# Designing a nanobody against YajD

The starting nanobody covered a helical face and its neighboring loops on YajD, a putative HNH nuclease from Bacillota. This surface mixed exposed hydrocarbon and aromatic side chains with acidic ones.

Target sequence: MFNFYKTSVWKSRREKILRRDKYCCRECKRYGKNREATTVHHVNPLEDYPQWRLESWNLISLCGKCHEKMHDRITDKLTALGLQWVERVERMKKIG

Starting nanobody: EVQLLESGGGEVQPGGSLRLSCAASGFTFMLHYMSWYRQAPGKQREWVSTIKLLGGADYAESVKGRFTISRDNAKNTLYLQMSSLRAEDTAVYYCARLKRGLPGRTPSAYDVWGQGTLVTVKP

Predicted complex (target, then binder):
């Protein structure tokens, strides 16, 4: 059973993203709050977009509370909050 | 297989209303911007409207105030509510899926198209 999250390439990219985000939750920062990030989240889900699994524009640092808000616990689908992030990173994609 | 299937076209009198539907399958619908296009006889495909993931919408000037795009992500369905129809709205209407990461008003920005549904507004 392959676990992408245990690969060395993921661990290296995760650390790069945490440093980019100053180890702070990006969702909490939108409210003017500083909260330590504990995870790096795939904005466009890994299952749907494996080709973007290491793209820095698709990765955001989150605290545990905000991470839990990205997917509905019952359906496993993105919440409105998760979809807001999908739209946000789409506008920020570098073209070319 | 990725598919888009339009329905709801037909004949109406000027000033009438129609609701078009586009059933999506084979992809994660909620992650894609979607658009309606139309093509009148002898003309190029014309952008009508685009809807974002959470319902934010934009419209061609010629249809603003008369057409409303909407989506139901749970049903994988795109809609176009048309009202105050005019003869110049006569066209085949297509739903289309935007390629991720591209601006969305030229036909080349779309990677999946439906087969179309005909709307005829009688003179």
């Amino acid at each position: 059973m392959f676990n992408f999250y245990k690969t060395s390439v993921w661990k290296s990219r995760r650390e790069k993203i945490l440093r980019r985000d100053k180890y702070c939750c990006r969702e909490c920062k939108r409210y003017g709050k500083n909260r330590e990030a504990t995870t790096v989240h795939h904005v466009n889900p890994l299952e749907d977009y494996p080709q973007w699994r290491l793209e820095s524009w698709n990765l955001i640092s989150l605290c545990g509370k905000c991470h839990e808000k990205m997917h509905d616990r019952i359906t496993d689908k993105l919440t409105a909050l998760g979809l807001q992030w999908v739209e946000r990173v789409e506008r920020m994609k570098k073209i070319g | 297989e990725v598919q888009l299937l339009e329905s709801g076209g037909g004949e109406v009198q000027p000033g009438g209303s129609l609701r078009l539907s586009c059933a999506a399958s084979g992809f994660t619908f909620m992650l894609h911007y979607m658009s309606w296009y139309r093509q009148a006889p002898g003309k190029q495909r014309e952008w009508v409207s685009t809807i974002k993931l959470l319902g934010g919408a934009d419209y061609a000037e010629s249809v603003k105030g008369r057409f409303t795009i909407s989506r139901d992500n749970a049903k994988n369905t795109l809609y176009l509510q048309m009202s105050s129809l005019r003869a110049e709205d006569t066209a085949v209407y297509y739903c289309a899926r935007l390629k991720r990461g591209l601006p969305g008003r030229t036909p080349s920005a779309y990677d999946v198209w439906g087969q179309g549904t005909l709307v005829t507004v009688k003179p």

All structures were predictions, and every binding outcome came from scoring their interfaces rather than from measurement. Each design was made from the incumbent, the best design up to that point. Numbering is sequential along each chain and follows no antibody scheme.

## Design 1: Met30Gly and His32Gly

In the binder's CDR1, Met30 lay against target Lys77, Leu78 and Leu83, while His32 hydrogen-bonded to target Tyr49. Replacing both with glycine was far inferior by the score, and the starting design remained the incumbent. No reliable binding arrangement emerged. Lost side chains and a floppier loop may both have contributed.

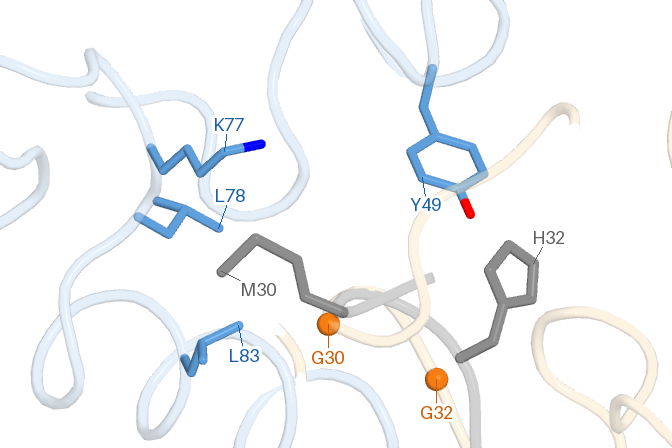
Met30Gly and His32Gly overlaid on the incumbent's pose, with old side chains gray, new residues orange, and target Tyr49, Lys77, Leu78 and Leu83 blue. Each close-up shows one of several predicted models, with close polar atoms joined by dashes; the description keeps to bonds found in a majority of the models.

## Design 2: Leu102Ile

Leu102 in CDR3 only grazed target Glu90. Changing it to isoleucine left predicted binding essentially unchanged, so leucine stayed. The isomer made the same glancing contact, which probably explains the indifference.

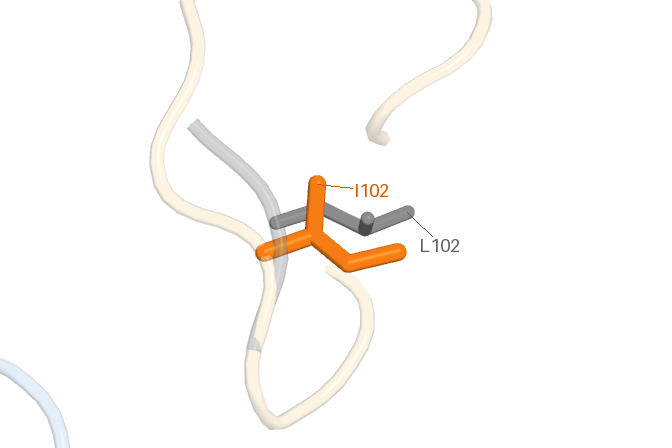
Leu102Ile, with no target residue near enough to be drawn.

## Design 3: Leu53Ile and Leu54His

Two CDR2 leucines rested on the target helix, Leu53 against Leu83, Val86 and Glu87, and Leu54 against Ala80, Leu83 and Gln84. With both mutated, the modelled interface deteriorated, and the pair was dropped. Ile53 preserved its predecessor's contacts, but His54 exchanged its three packing partners for Glu87. Reduced hydrophobic coverage seemed the likelier cause, though neither mutation was tested alone.

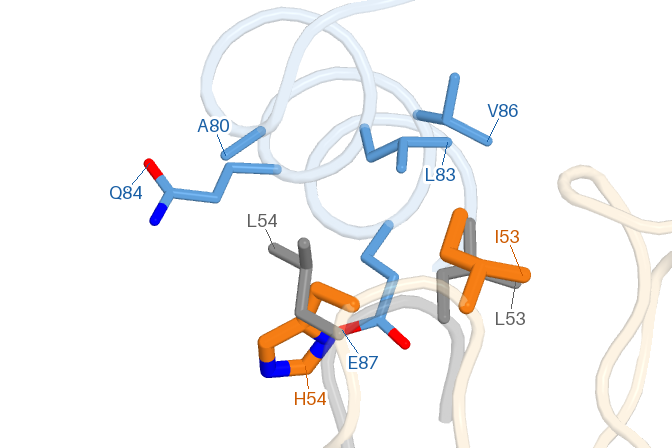
Leu53Ile and Leu54His beside target Ala80, Leu83, Gln84, Val86 and Glu87.

## Design 4: Gly101His

Gly101 in CDR3 offered just a backbone hydrogen bond to target Glu90. Histidine here scored about level with the incumbent and was not adopted. It retained that bond, met target Trp52, Lys93 and Ile95, and hydrogen-bonded to Lys93. The cost of stripping water from a polar ring may have offset these additions.

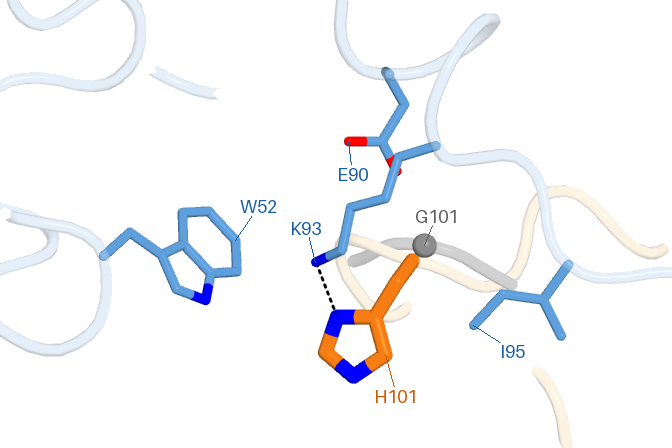
Gly101His with target Trp52, Glu90, Lys93 and Ile95.

## Design 5: Leu53Arg and Arg100Ser

Leu53 covered target Leu83, Val86 and Glu87. Arg100 in CDR3 hydrogen-bonded to target Asn44 and Tyr49, leaned on Tyr49 and Trp52, and formed a salt bridge with Glu90. The double mutant was predicted to bind far worse and was discarded. It could not be placed with confidence. Either a charge on the hydrophobic patch or the loss of Arg100's network could have been responsible.

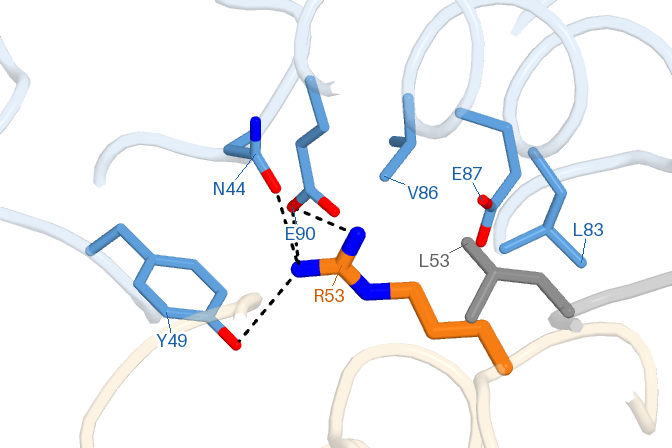
Leu53Arg, shown with target Asn44, Tyr49, Leu83, Val86, Glu87 and Glu90.

## Design 6: Met30Gln and Leu102Tyr

Met30 touched target Lys77, Leu78 and Leu83, whereas Leu102 hardly reached Glu90. Together the mutations were computed to be favorable, and this design became the incumbent. Gln30 kept the packing and added a hydrogen bond to the Leu78 backbone, and binder Asn73 gained a backbone hydrogen bond to target Lys77. Tyr102 made no persistent contact. The new bonds offered a plausible explanation, but the two mutations' effects were not separated.

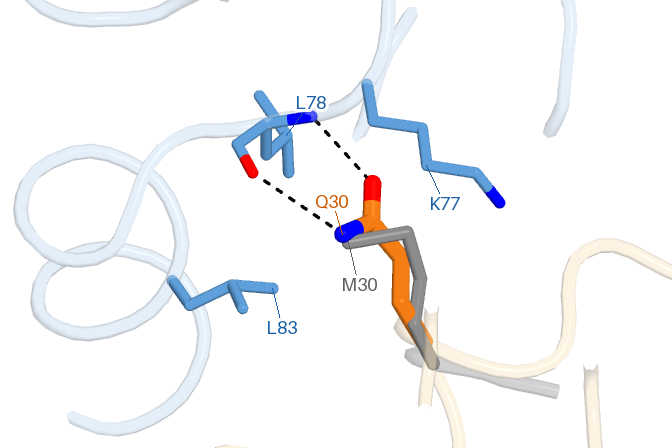
Met30Gln beside target Lys77, Leu78 and Leu83.

## Design 7: Leu54Phe and Arg100Gln

Leu54 sat on target Ala80, Leu83 and Gln84, and Arg100 engaged target Asn44, Tyr49, Trp52 and Glu90. The modelled interface deteriorated sharply, leaving the incumbent in place. The prediction gave no trustworthy pose. Glutamine cannot form a salt bridge, and phenylalanine may have crowded the helix.

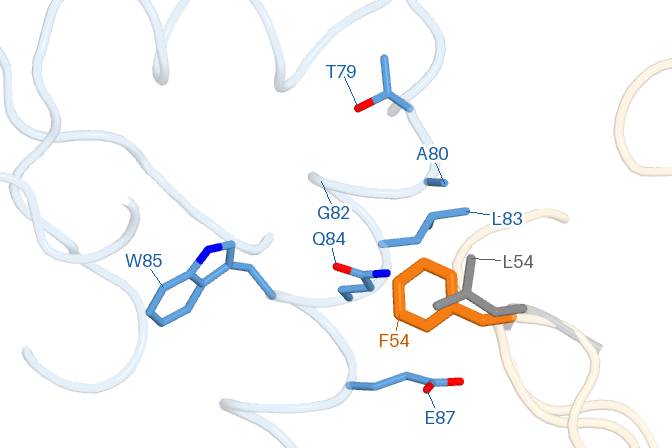
Leu54Phe overlaid on the incumbent's pose, near target residues including Ala80, Leu83, Gln84 and Glu87.

## Design 8: Thr28Lys

Thr28 in CDR1 touched and hydrogen-bonded to target Asp48. The lysine variant was inferior by the score and was set aside. A salt bridge to Asp48 replaced the hydrogen bond, while binder Leu31 lost contact with target Val86. Accommodating the longer side chain may have shifted the loop, costing more than the charge pair returned.

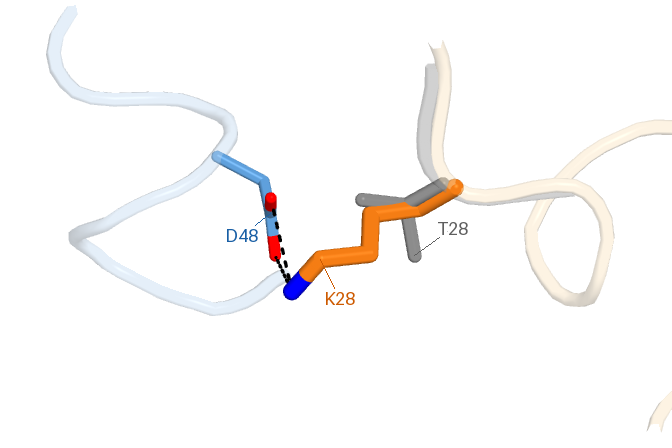
Thr28Lys beside target Asp48.

## Design 9: Tyr33Trp and Leu53Asn

Tyr33 in CDR1 leaned on target Glu87, which Leu53 also touched along with Leu83 and Val86. This combination was computed to be unfavorable and was not kept. Trp33 found no stable partner, Asn53 held only Glu87, and binder Leu31 lost target Val86. Some contacts formed elsewhere, but binder Arg100 also came near the like-charged target Lys93. Uncovering the hydrophobic patch probably contributed.

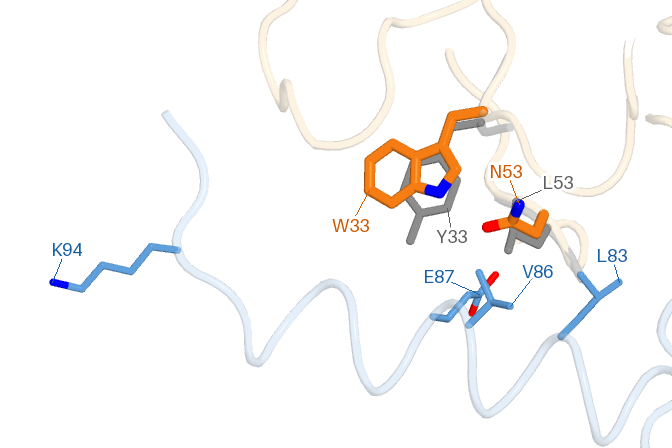
Tyr33Trp and Leu53Asn with target Leu83, Val86, Glu87 and Lys94.

## Design 10: Leu31Val and Pro103Trp

Leu31 in CDR1 nestled among target Pro45, Asp48, Tyr49 and Val86, and Pro103 in CDR3 touched target Lys94. Predicted binding was much worse, so the incumbent stood. Val31 reached only Tyr49 and Val86, Trp103 had no lasting contact, and binder Asn73 lost its bond to target Lys77. Valine was perhaps too short to span its site, although tryptophan may have shared the blame.

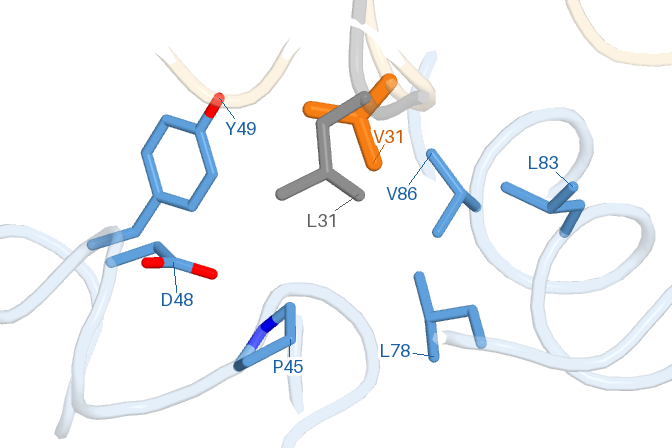
Leu31Val among target Pro45, Asp48, Tyr49, Leu78, Leu83 and Val86.

## Design 11: Gly101Phe

Gly101 still had only its backbone bond to target Glu90. With phenylalanine, the modelled interface improved, giving a new incumbent. The ring settled among target Trp52, Trp57, Val89, Glu90, Lys93 and Ile95, and the backbone added a hydrogen bond to that of Ile95. Among other shifts, binder Tyr102 reached Ile95 and Tyr33 reached Glu90, while Arg100 stopped packing against target Tyr49. The larger, nonpolar ring probably suited this largely hydrophobic pocket better than histidine had.

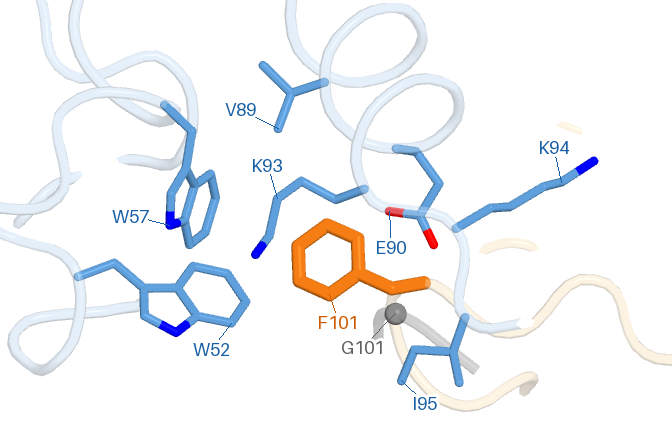
Gly101Phe among target Trp52, Trp57, Val89, Glu90, Lys93, Lys94 and Ile95.

## Design 12: Leu54His and Tyr102Val

Leu54 now contacted target Ala80, Leu83, Gln84 and Glu87, and Tyr102 rested on target Ile95. The design was far inferior by the score and was discarded. His54 packed against only Ala80 and Gln84, and Val102 merely brushed target Lys94. Binder Phe101 also lost target Val89 and its backbone bond to Ile95, suggesting that both CDR2 and CDR3 had loosened.

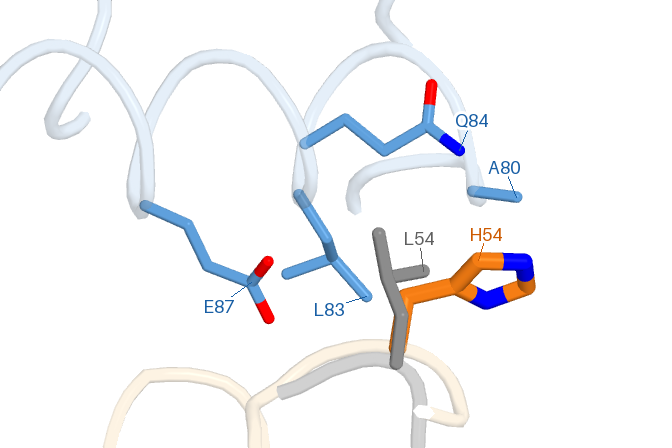
Leu54His beside target Ala80, Leu83, Gln84 and Glu87.

## Design 13: Gln30Met and Pro103Thr

Gln30 hydrogen-bonded to the target's Leu78 backbone and touched Leu78 and Leu83, while Pro103 skimmed target Lys94 and Ile95. The mutant was predicted to bind better and took over as incumbent. The restored Met30 packed against Lys77, Leu78 and Leu83, though the hydrogen bonds gained in Design 6 disappeared. Binder Thr103 and Gly104 both formed backbone-to-backbone hydrogen bonds with target Gly96, which Tyr102 also touched. Replacing proline frees the backbone and supplies an amide hydrogen, which may have allowed this pairing, but neither mutation was isolated.

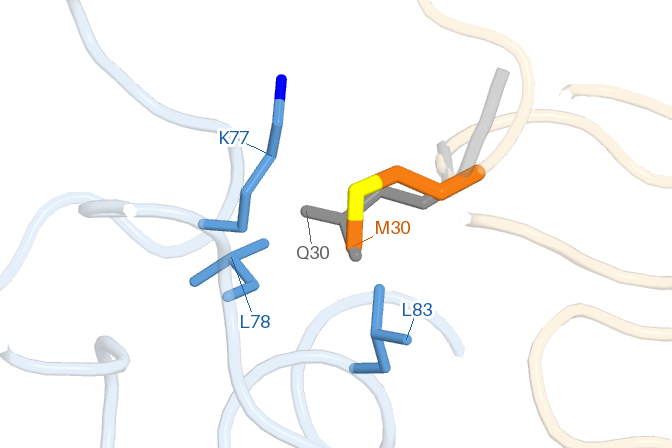
Gln30Met beside target Lys77, Leu78 and Leu83.

## Design 14: Tyr33Leu and Leu54Ser

Tyr33 lay across target Glu87 and Glu90, and Leu54 covered target Ala80, Leu83 and Gln84. The pair was computed to be strongly unfavorable and was dropped. Leu33 scarcely reached Glu90, and Ser54 hydrogen-bonded to Glu87 without replacing the leucine's packing. Binder Thr28, Leu31 and Lys52 also shed contacts. The smaller side chains apparently left the helix poorly covered.

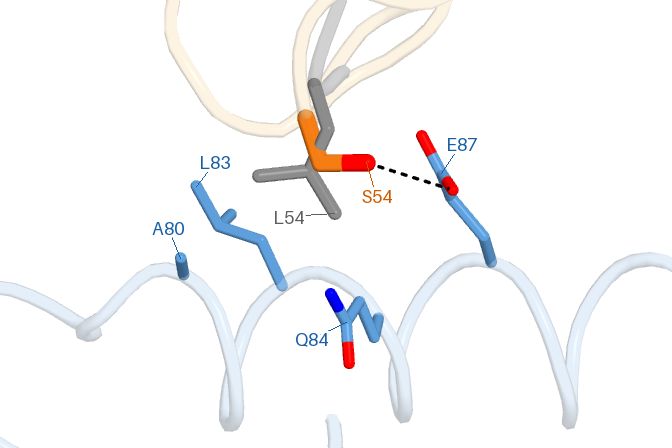
Leu54Ser beside target Ala80, Leu83, Gln84 and Glu87.

## Design 15: Thr103Arg

Thr103 met the target through its backbone bond to Gly96. Arginine was inferior by the score, so threonine stayed. Arg103 kept that bond, touched target Lys94 and hydrogen-bonded to the Glu90 backbone, while binder Tyr33 lost target Glu87. These contacts did not clearly explain the decline.

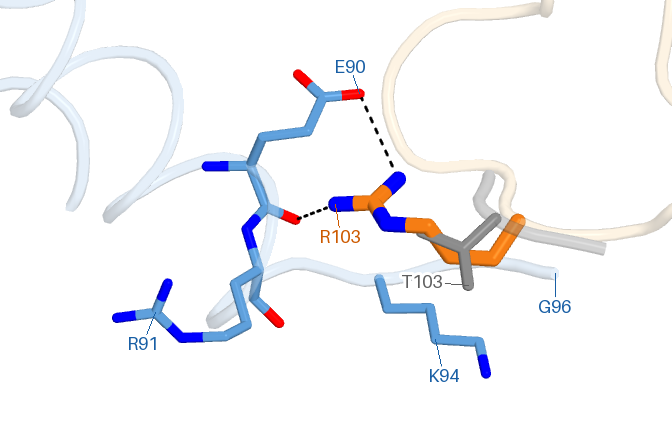
Thr103Arg with target Glu90, Arg91, Lys94 and Gly96.

## Design 16: Met30Ser and Leu54Val

Met30 spanned target Lys77, Leu78 and Leu83, and Leu54 spanned target Ala80, Leu83 and Gln84. Shortening both made the modelled interface deteriorate greatly, and the incumbent was retained. Ser30 only grazed Leu83, Val54 lost Ala80, and binder Tyr33, Lys52 and Tyr102 gave up contacts too. Insufficient reach at one or both positions was the likely cause.

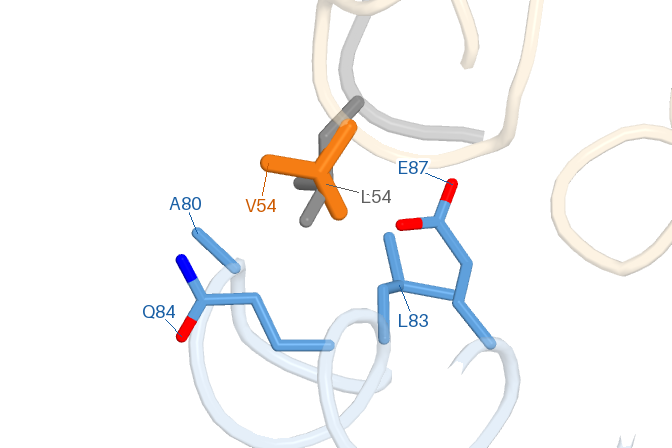
Leu54Val beside target Ala80, Leu83, Gln84 and Glu87.

## The final design

Design 13 was the best overall, differing from the start by Gly101Phe, Leu102Tyr and Pro103Thr. It was far superior to the start by the score, and its interface was predicted with confidence.

Final nanobody: EVQLLESGGGEVQPGGSLRLSCAASGFTFMLHYMSWYRQAPGKQREWVSTIKLLGGADYAESVKGRFTISRDNAKNTLYLQMSSLRAEDTAVYYCARLKRFYTGRTPSAYDVWGQGTLVTVKP

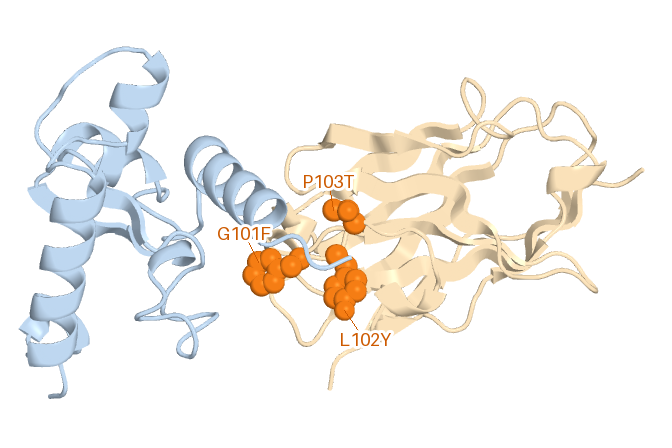
The final complex, with the target pale blue, the binder pale orange and side chains that differ from the start as orange spheres.

## What this target wants from a binder

The predictions favored hydrophobic coverage around target Leu83 and Val86, supplied by binder leucines 31, 53 and 54 and a long side chain, methionine or glutamine, at 30. Binder Thr28, His32 and Arg100 provided polar links to target Asn44, Asp48, Tyr49 and Glu90, while Tyr33 covered the helix's glutamates. Most of these preferences were inferred from paired mutations.

The clearest single gain came from phenylalanine at binder position 101, facing target Trp52, Trp57 and Ile95. Beside it, the best model had Tyr102 against the target's tail and a CDR3 backbone free to pair with target Gly96.

The predictions disfavored designs that shortened the hydrophobic side chains, put polar residues at binder positions 53 or 54, removed Arg100, or placed long cationic residues at 28 or 103, even when new hydrogen bonds or a salt bridge appeared.